# Shaping a nanobody against a ferredoxin-type protein

The target is a 2Fe-2S ferredoxin-type domain-containing protein from the Terrabacteria group.

Target sequence: MGKVTFLPSKKSVKARTGQTLVGVASSARVVIPQRCGGHASCLMCRVVVENGLLCPPTALEKRKLPEKDLANGIRLACQAKTTEKDCTVRIPESKLKSVVAAALERQRKENEDGM

Starting nanobody, numbered sequentially along its chain: QVQLVETGGGLVQPGGSLRLSCTASGFTLSKFSLRWVRQAPGKGLEWLSGITRDGSGTTYADSVKGRFTISRDNAKNTLYLQMNSLQPDDTAVYFCAAFSASDLSDGGGYYVRTYWGQGTQVTVSS

Predicted starting complex, target first:
């Protein structure tokens, strides 16, 4: 099983291959914002992968995320699936009350920090 | 062994200039987008600037736009930050980071790699 580490909290948990990052985060008691229930429609579950190996982007991710965002480590936690290898994922800091535009702007800034 | 090493930090008076360098060993920077980030005492990390793998695109935080210039020399495996018009608020530890995210060529997955430097201190004081 691969170890998934969430930042900035530093919580980690071993995950089976093929689990979504949102599912793994739930088992580690890490909050990932989302409102669409995993349908990739709200784009609130954006996370930054800092290191490691995940399954390839899904068709939904490729449709919803600009190629630039995928190239910068941005994945949708409801779509991104684990492998048997370790990975490290950064949860963007945002206010839970933020509208989609504000949340996306904060996530972009966090991606540029690259930690 | 893979590492990034920052140099060029130091003490400078307000209005002064410094040029930071970040040199990679053990890997090729040309495959990475590069970034400068700083951390002032008692504060979190602040992203400052980024540059694309081929150098064709640069971005800057509003706090440094017009004063700082990011550049890279892939032949020397080195990233630079030219810092002009430095002010006391620019006092921080400055880090370079190298980032890549790519599919493996044979369909093996989505692989992300980030390397961080150790940091160099910049102090702006009269």

None of these binders has been made or assayed; structures and outcomes alike are predictions.

## CDR3 and its CDR1 neighbours

What happens with aspartate in place of the nanobody's Tyr110? This tyrosine rests against the target's Val49, Leu54, Pro57, Leu70 and Arg75, and hydrogen-bonds to the target backbone.

Predicted binding is weaker, and the starting design remains the current lead. No reliable bound arrangement emerges, but a short, charged side chain probably suits this largely nonpolar patch poorly.

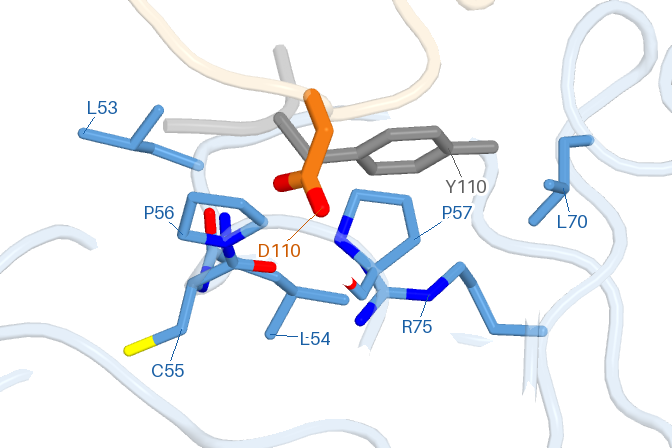
Aspartate (orange) in place of Tyr110 (gray), overlaid on the earlier pose, with target residues including Leu54, Pro57 and Leu70 in blue. Throughout, dashed lines are the polar contacts of just the one model drawn; the discussion ignores those that don't recur across predictions.

What about leucine in place of Arg35, tryptophan in place of Leu104 and threonine in place of Tyr111? Arg35 hydrogen-bonds to the target's Asn72, while the other two lean on its Leu53.

This step weakens predicted binding and leaves the new contacts uncertain. Leucine cannot make arginine's hydrogen bond, though any of the changes could be responsible.

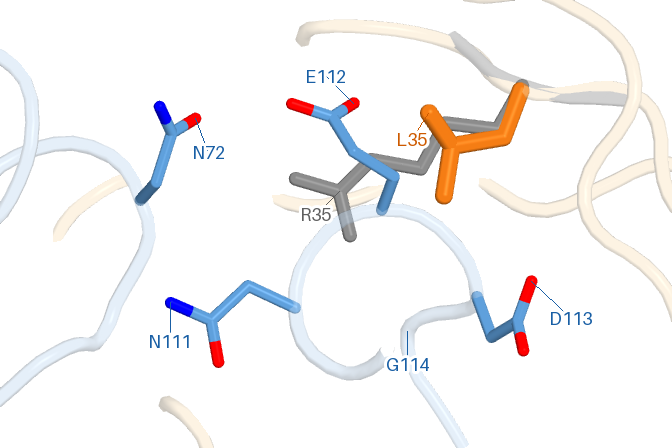
Leucine in place of Arg35, overlaid on the earlier pose near target Asn72.

Suppose we put aspartate in place of Ser33, tyrosine in place of Arg35 and isoleucine in place of Leu104? Ser33 grazes the target's Asn72, Arg35 bonds to it, and Leu104 meets target Leu53.

The result is weaker predicted binding, with no dependable placement. Altering both CDR1 neighbours of Asn72 may disturb its polar surroundings.

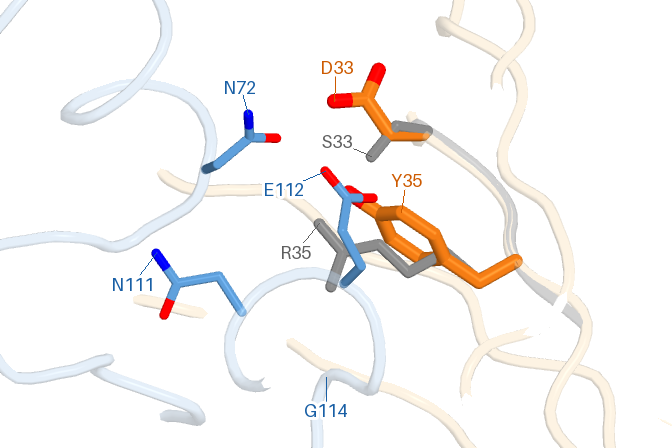
Tyrosine in place of Arg35 and aspartate in place of Ser33, overlaid on the earlier pose near target Asn72.

How does CDR3 respond to aspartate in place of Phe99, tryptophan in place of Tyr110 and arginine in place of Tyr111? On the target, Phe99 covers Asn72 and Gly73, Tyr110 the Leu54 patch, and Tyr111 Gly52 and Leu53.

Binding is predicted to be weaker. Three contacting rings change together and the complex is unresolved, so their effects cannot be separated.

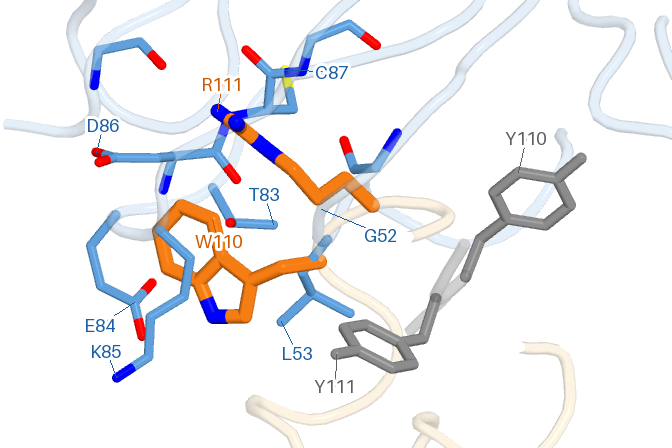
Tryptophan in place of Tyr110 and arginine in place of Tyr111, overlaid on the earlier pose near target Gly52 and Leu53.

What would you expect from leucine in place of Ser33, threonine in place of Phe99 and histidine in place of Arg113? The first two adjoin the target's Asn72; Arg113 only brushes its Glu50 and Asn51.

Predicted binding weakens. The geometry is uncertain, but threonine may be too short to cover the surface that phenylalanine does.

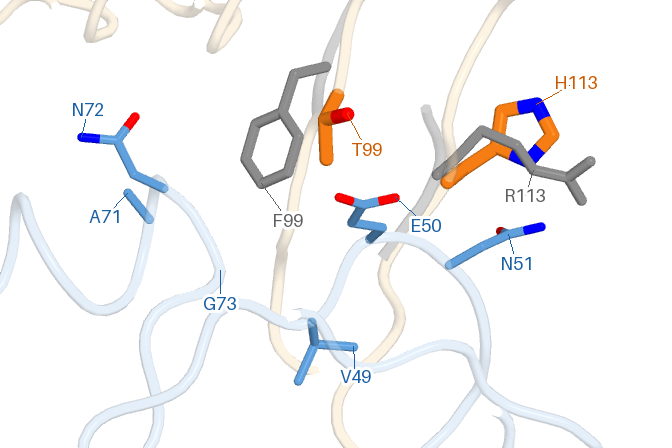
Threonine in place of Phe99 and histidine in place of Arg113, with target Glu50, Asn51 and Asn72.

And aspartate in place of Phe99, tyrosine in place of Asp103 and glutamate in place of Tyr111? Asp103 skims the target's Pro57, while the two rings lie against its Asn72 and Leu53, respectively.

Here predicted binding is weaker, without a clear placement. One possible cause is repulsion between the new Asp99 and the target's nearby Glu50.

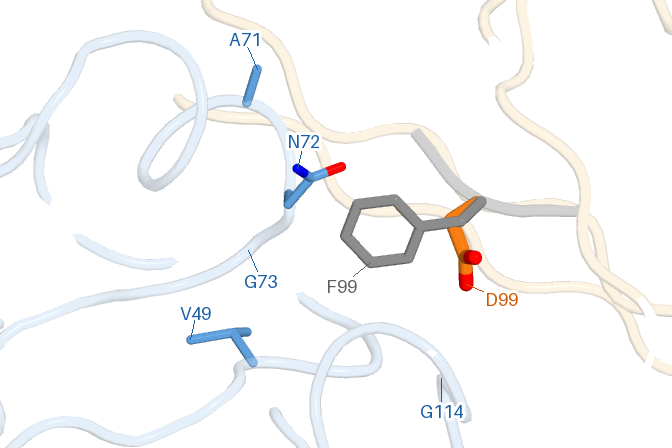
Aspartate in place of Phe99, overlaid on the earlier pose near target Asn72 and Gly73.

What follows from histidine in place of Arg35, asparagine in place of Thr59 and aspartate in place of Tyr110? Thr59, in CDR2, has no lasting contact; Arg35 and Tyr110 hold the target's Asn72 and Leu54 patch.

Weaker predicted binding follows, with no trustworthy contacts to inspect. Asp110 is unfavorable alone and may suffice to explain this.

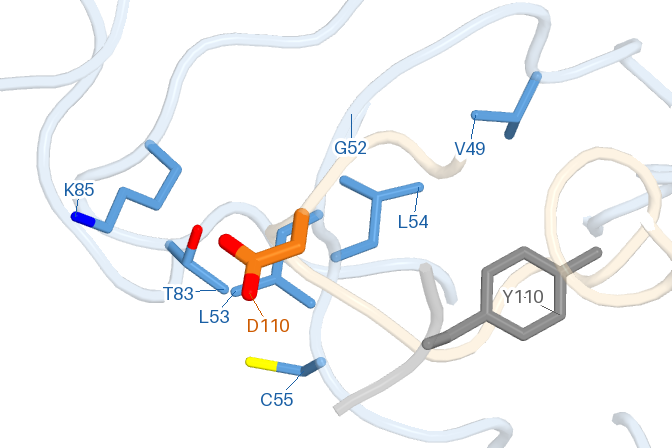
Aspartate in place of Tyr110, overlaid on the earlier pose near target Val49 and Leu54.

## The target's Glu50 strand and Asn72 surface

How about valine in place of Asp103, threonine in place of Val112 and asparagine in place of Thr114? Asp103 borders the target's Pro57. Val112 nestles against target residues Val49 to Asn51, and the backbones of Val112 and Thr114 pair with target Gly52 and Glu50.

The combination gives weaker predicted binding and an unsettled pose. Backbone pairing should remain chemically possible, so the side chains may simply fit less well.

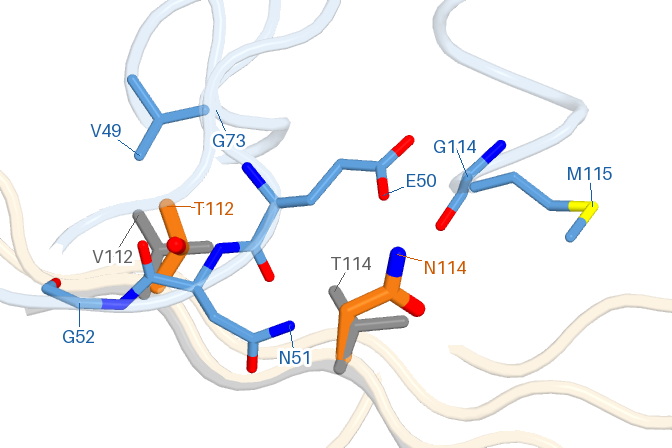
Threonine in place of Val112 and asparagine in place of Thr114, overlaid on the earlier pose along target Val49 to Gly52.

What does a single hydroxyl do, with tyrosine in place of Phe99 against the target's Asn72 and Gly73?

It makes predicted binding weaker. No convincing complex shows why, but keeping an aromatic ring here is evidently not enough.

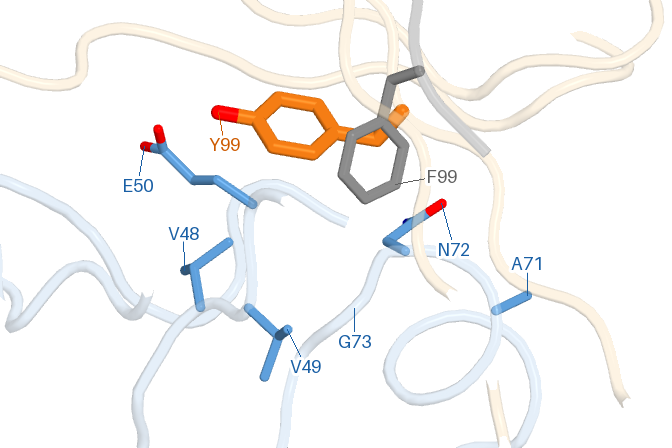
Tyrosine in place of Phe99, with target Val48, Glu50, Asn72 and Gly73.

What comes of histidine in place of Arg35, phenylalanine in place of Asp103 and leucine in place of Tyr110? Arg35 bonds to target Asn72, Asp103 grazes target Pro57, and Tyr110 covers the Leu54 patch.

Predicted binding is weaker, and the contacts are unclear. Leucine is nonpolar, but may miss tyrosine's reach and hydroxyl.

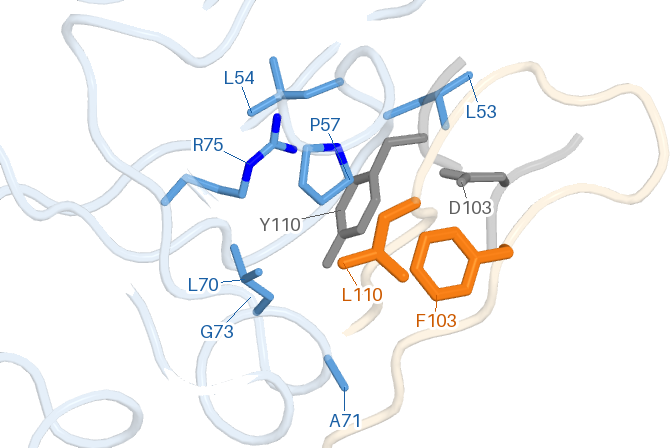
Leucine in place of Tyr110 and phenylalanine in place of Asp103, with target Leu54, Pro57 and Leu70.

What if side chains shrink, with leucine in place of Phe99, glycine in place of Ala101 and serine in place of Thr114? The originals touch the target's Asn72, Ala71 and Glu50, respectively.

Predicted binding comes out weaker, and the placement is doubtful. Lost packing or glycine's added flexibility could contribute.

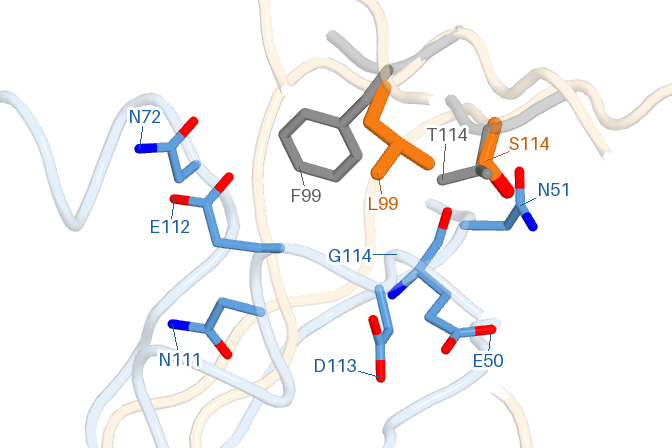
Leucine in place of Phe99 and serine in place of Thr114, overlaid on the earlier pose near target Glu50, Asn51 and Asn72.

And histidine in place of Phe99, proline in place of Asp103 and isoleucine in place of Arg113? Phe99 lies on the target's Asn72; the others brush its Pro57 and Glu50, respectively.

Binding is predicted to weaken, with no settled arrangement. Proline might constrain CDR3 awkwardly, though its effect is not isolated.

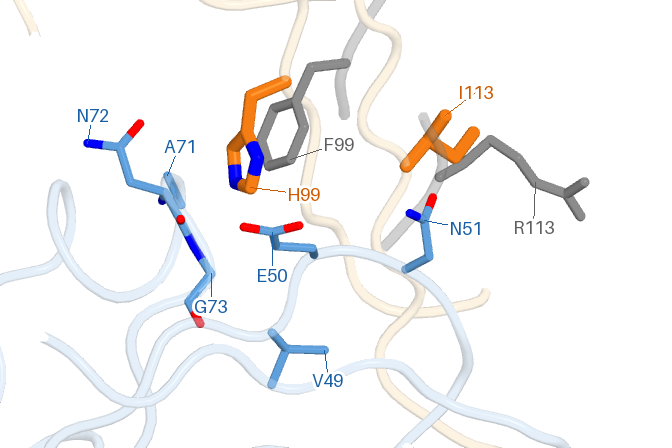
Histidine in place of Phe99 and isoleucine in place of Arg113, with target Glu50, Asn51 and Asn72.

What about arginine in place of Phe99, arginine in place of Tyr111 and serine in place of Thr114? The rings rest on target Asn72 and Leu53, while Thr114 hydrogen-bonds to target Glu50 and Asn51.

Predicted binding is stronger, and all three changes enter the current lead. In a shifted pose, Arg99 forms a salt bridge with the target's Glu50, hydrogen-bonds to its Asn72 and touches its Val48. Ser114 adds a bond to the Glu50 side chain, while Arg111 makes only light contact. Ser33 and Ala101 gain bonds to target Asn72 and Ala71, and Tyr110 loses one to target Gly73. Arg99's length and polar tip plausibly suit this site, though no variant tests it alone.

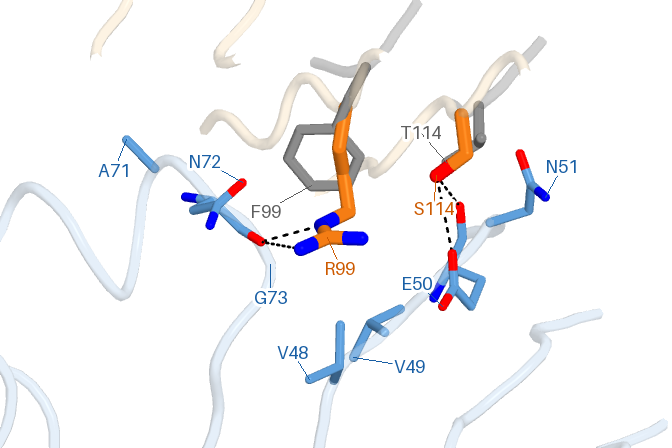
Arginine in place of Phe99 and serine in place of Thr114, with target Val48, Glu50 and Asn72.

## The target's Lys68 helix and Gly52 loop

What happens with alanine in place of Ser33, tyrosine in place of Asp103 and glutamate in place of Arg111? Ser33 now bonds to the target's Asn72; Asp103 skims its Pro56 and Pro57, and Arg111 its Gly52 and Leu53.

Predicted binding weakens, so the current lead stays. The new contacts are uncertain, but losing serine's hydroxyl may contribute.

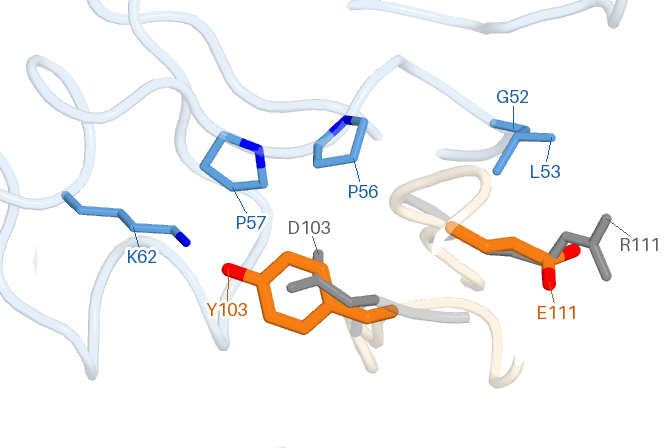
Tyrosine in place of Asp103 and glutamate in place of Arg111, with target Leu53, Pro56 and Pro57.

How does histidine in place of Ser33 fare alone, replacing that same partner of target Asn72?

It strengthens predicted binding and is carried forward. The pose shifts, and the ring settles against target Ala71 and Asn72. That broader contact may outweigh serine's hydrogen bond.

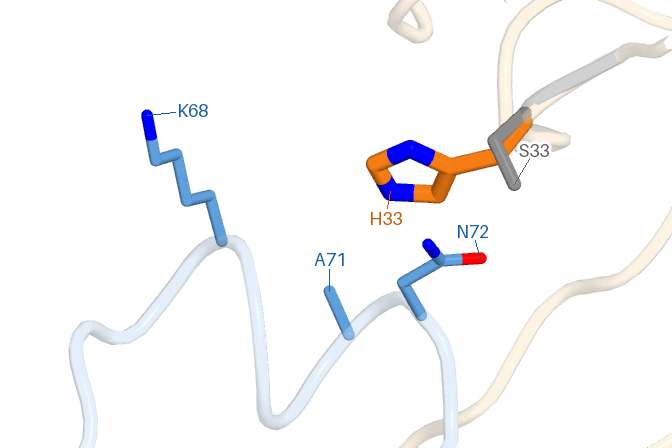
Histidine in place of Ser33, with the earlier binder overlaid on the new pose beside target Lys68, Ala71 and Asn72.

What would you expect from phenylalanine in place of Leu29, aspartate in place of Thr52 and histidine in place of Val112? Leu29 in CDR1 and Thr52 in CDR2 have no lasting contacts; Val112 lies along target Val49 to Gly52.

Predicted binding is stronger, making this the current lead. Asp52 forms a salt bridge with target Lys68, while His112 reaches target Leu54 and Gly73 and adds a bond to the target's Gly52 backbone. Phe29 makes no consistent contact. As the pose shifts, His33 engages target Lys68 and Arg53 pairs with target Glu67. Arg35 and Arg99 lose salt bridges to target Glu50, and Tyr110 loses its packing against target Leu54. Complementary charges along the helix may outweigh those losses, but no single change can take the credit.

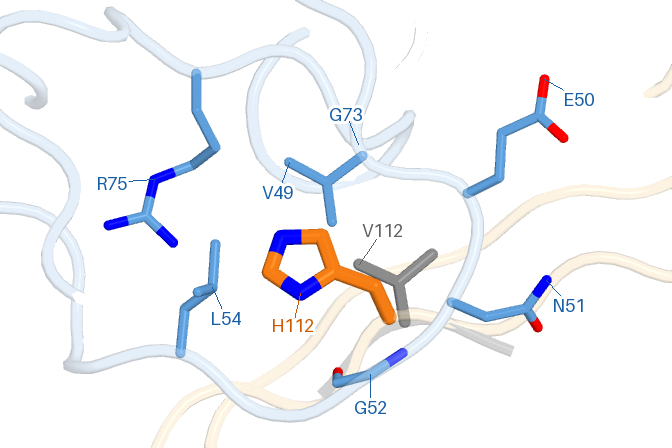
Histidine in place of Val112, with target Val49, Gly52, Leu54 and Gly73.

## The whole interface

This last lead is the best design overall, with far stronger predicted binding than the start and a confidently modelled interface.

Final sequence: QVQLVETGGGLVQPGGSLRLSCTASGFTFSKFHLRWVRQAPGKGLEWLSGIDRDGSGTTYADSVKGRFTISRDNAKNTLYLQMNSLQPDDTAVYFCAARSASDLSDGGGYRHRSYWGQGTQVTVSS

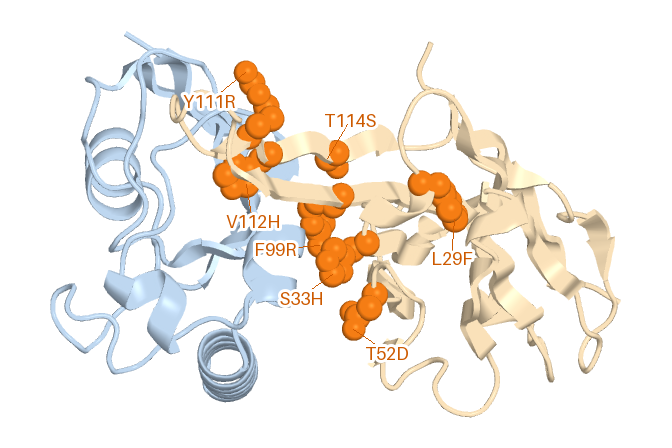
The final complex, with the target pale blue, the binder pale orange and side chains that differ from the start as orange spheres.

So what does this target want? The predictions favor a CDR3 whose backbone pairs with the target's Leu54, Gly52 and Glu50 through binder positions 110, 112 and 114. Tyrosine suits 110, and the best design has histidine at 112, a small serine at 114 and nonpolar Leu104 against target Leu53.

Along the target's helix, they favor a long hydrogen-bond donor, Arg99, at Asn72, a small Ala101 at Ala71, and a polar ring, His33, against Lys68 and Asn72. The binder's Asp52 and Arg53 supply opposite charges to target Lys68 and Glu67. Of the changes kept, only His33 is supported in isolation.

The clearest things to avoid are aspartate at binder position 110 and tyrosine at 99, each of which weakens predicted binding alone. Shorter side chains at 99 and replacements for Arg35 also look unfavorable, though they appear only alongside other changes.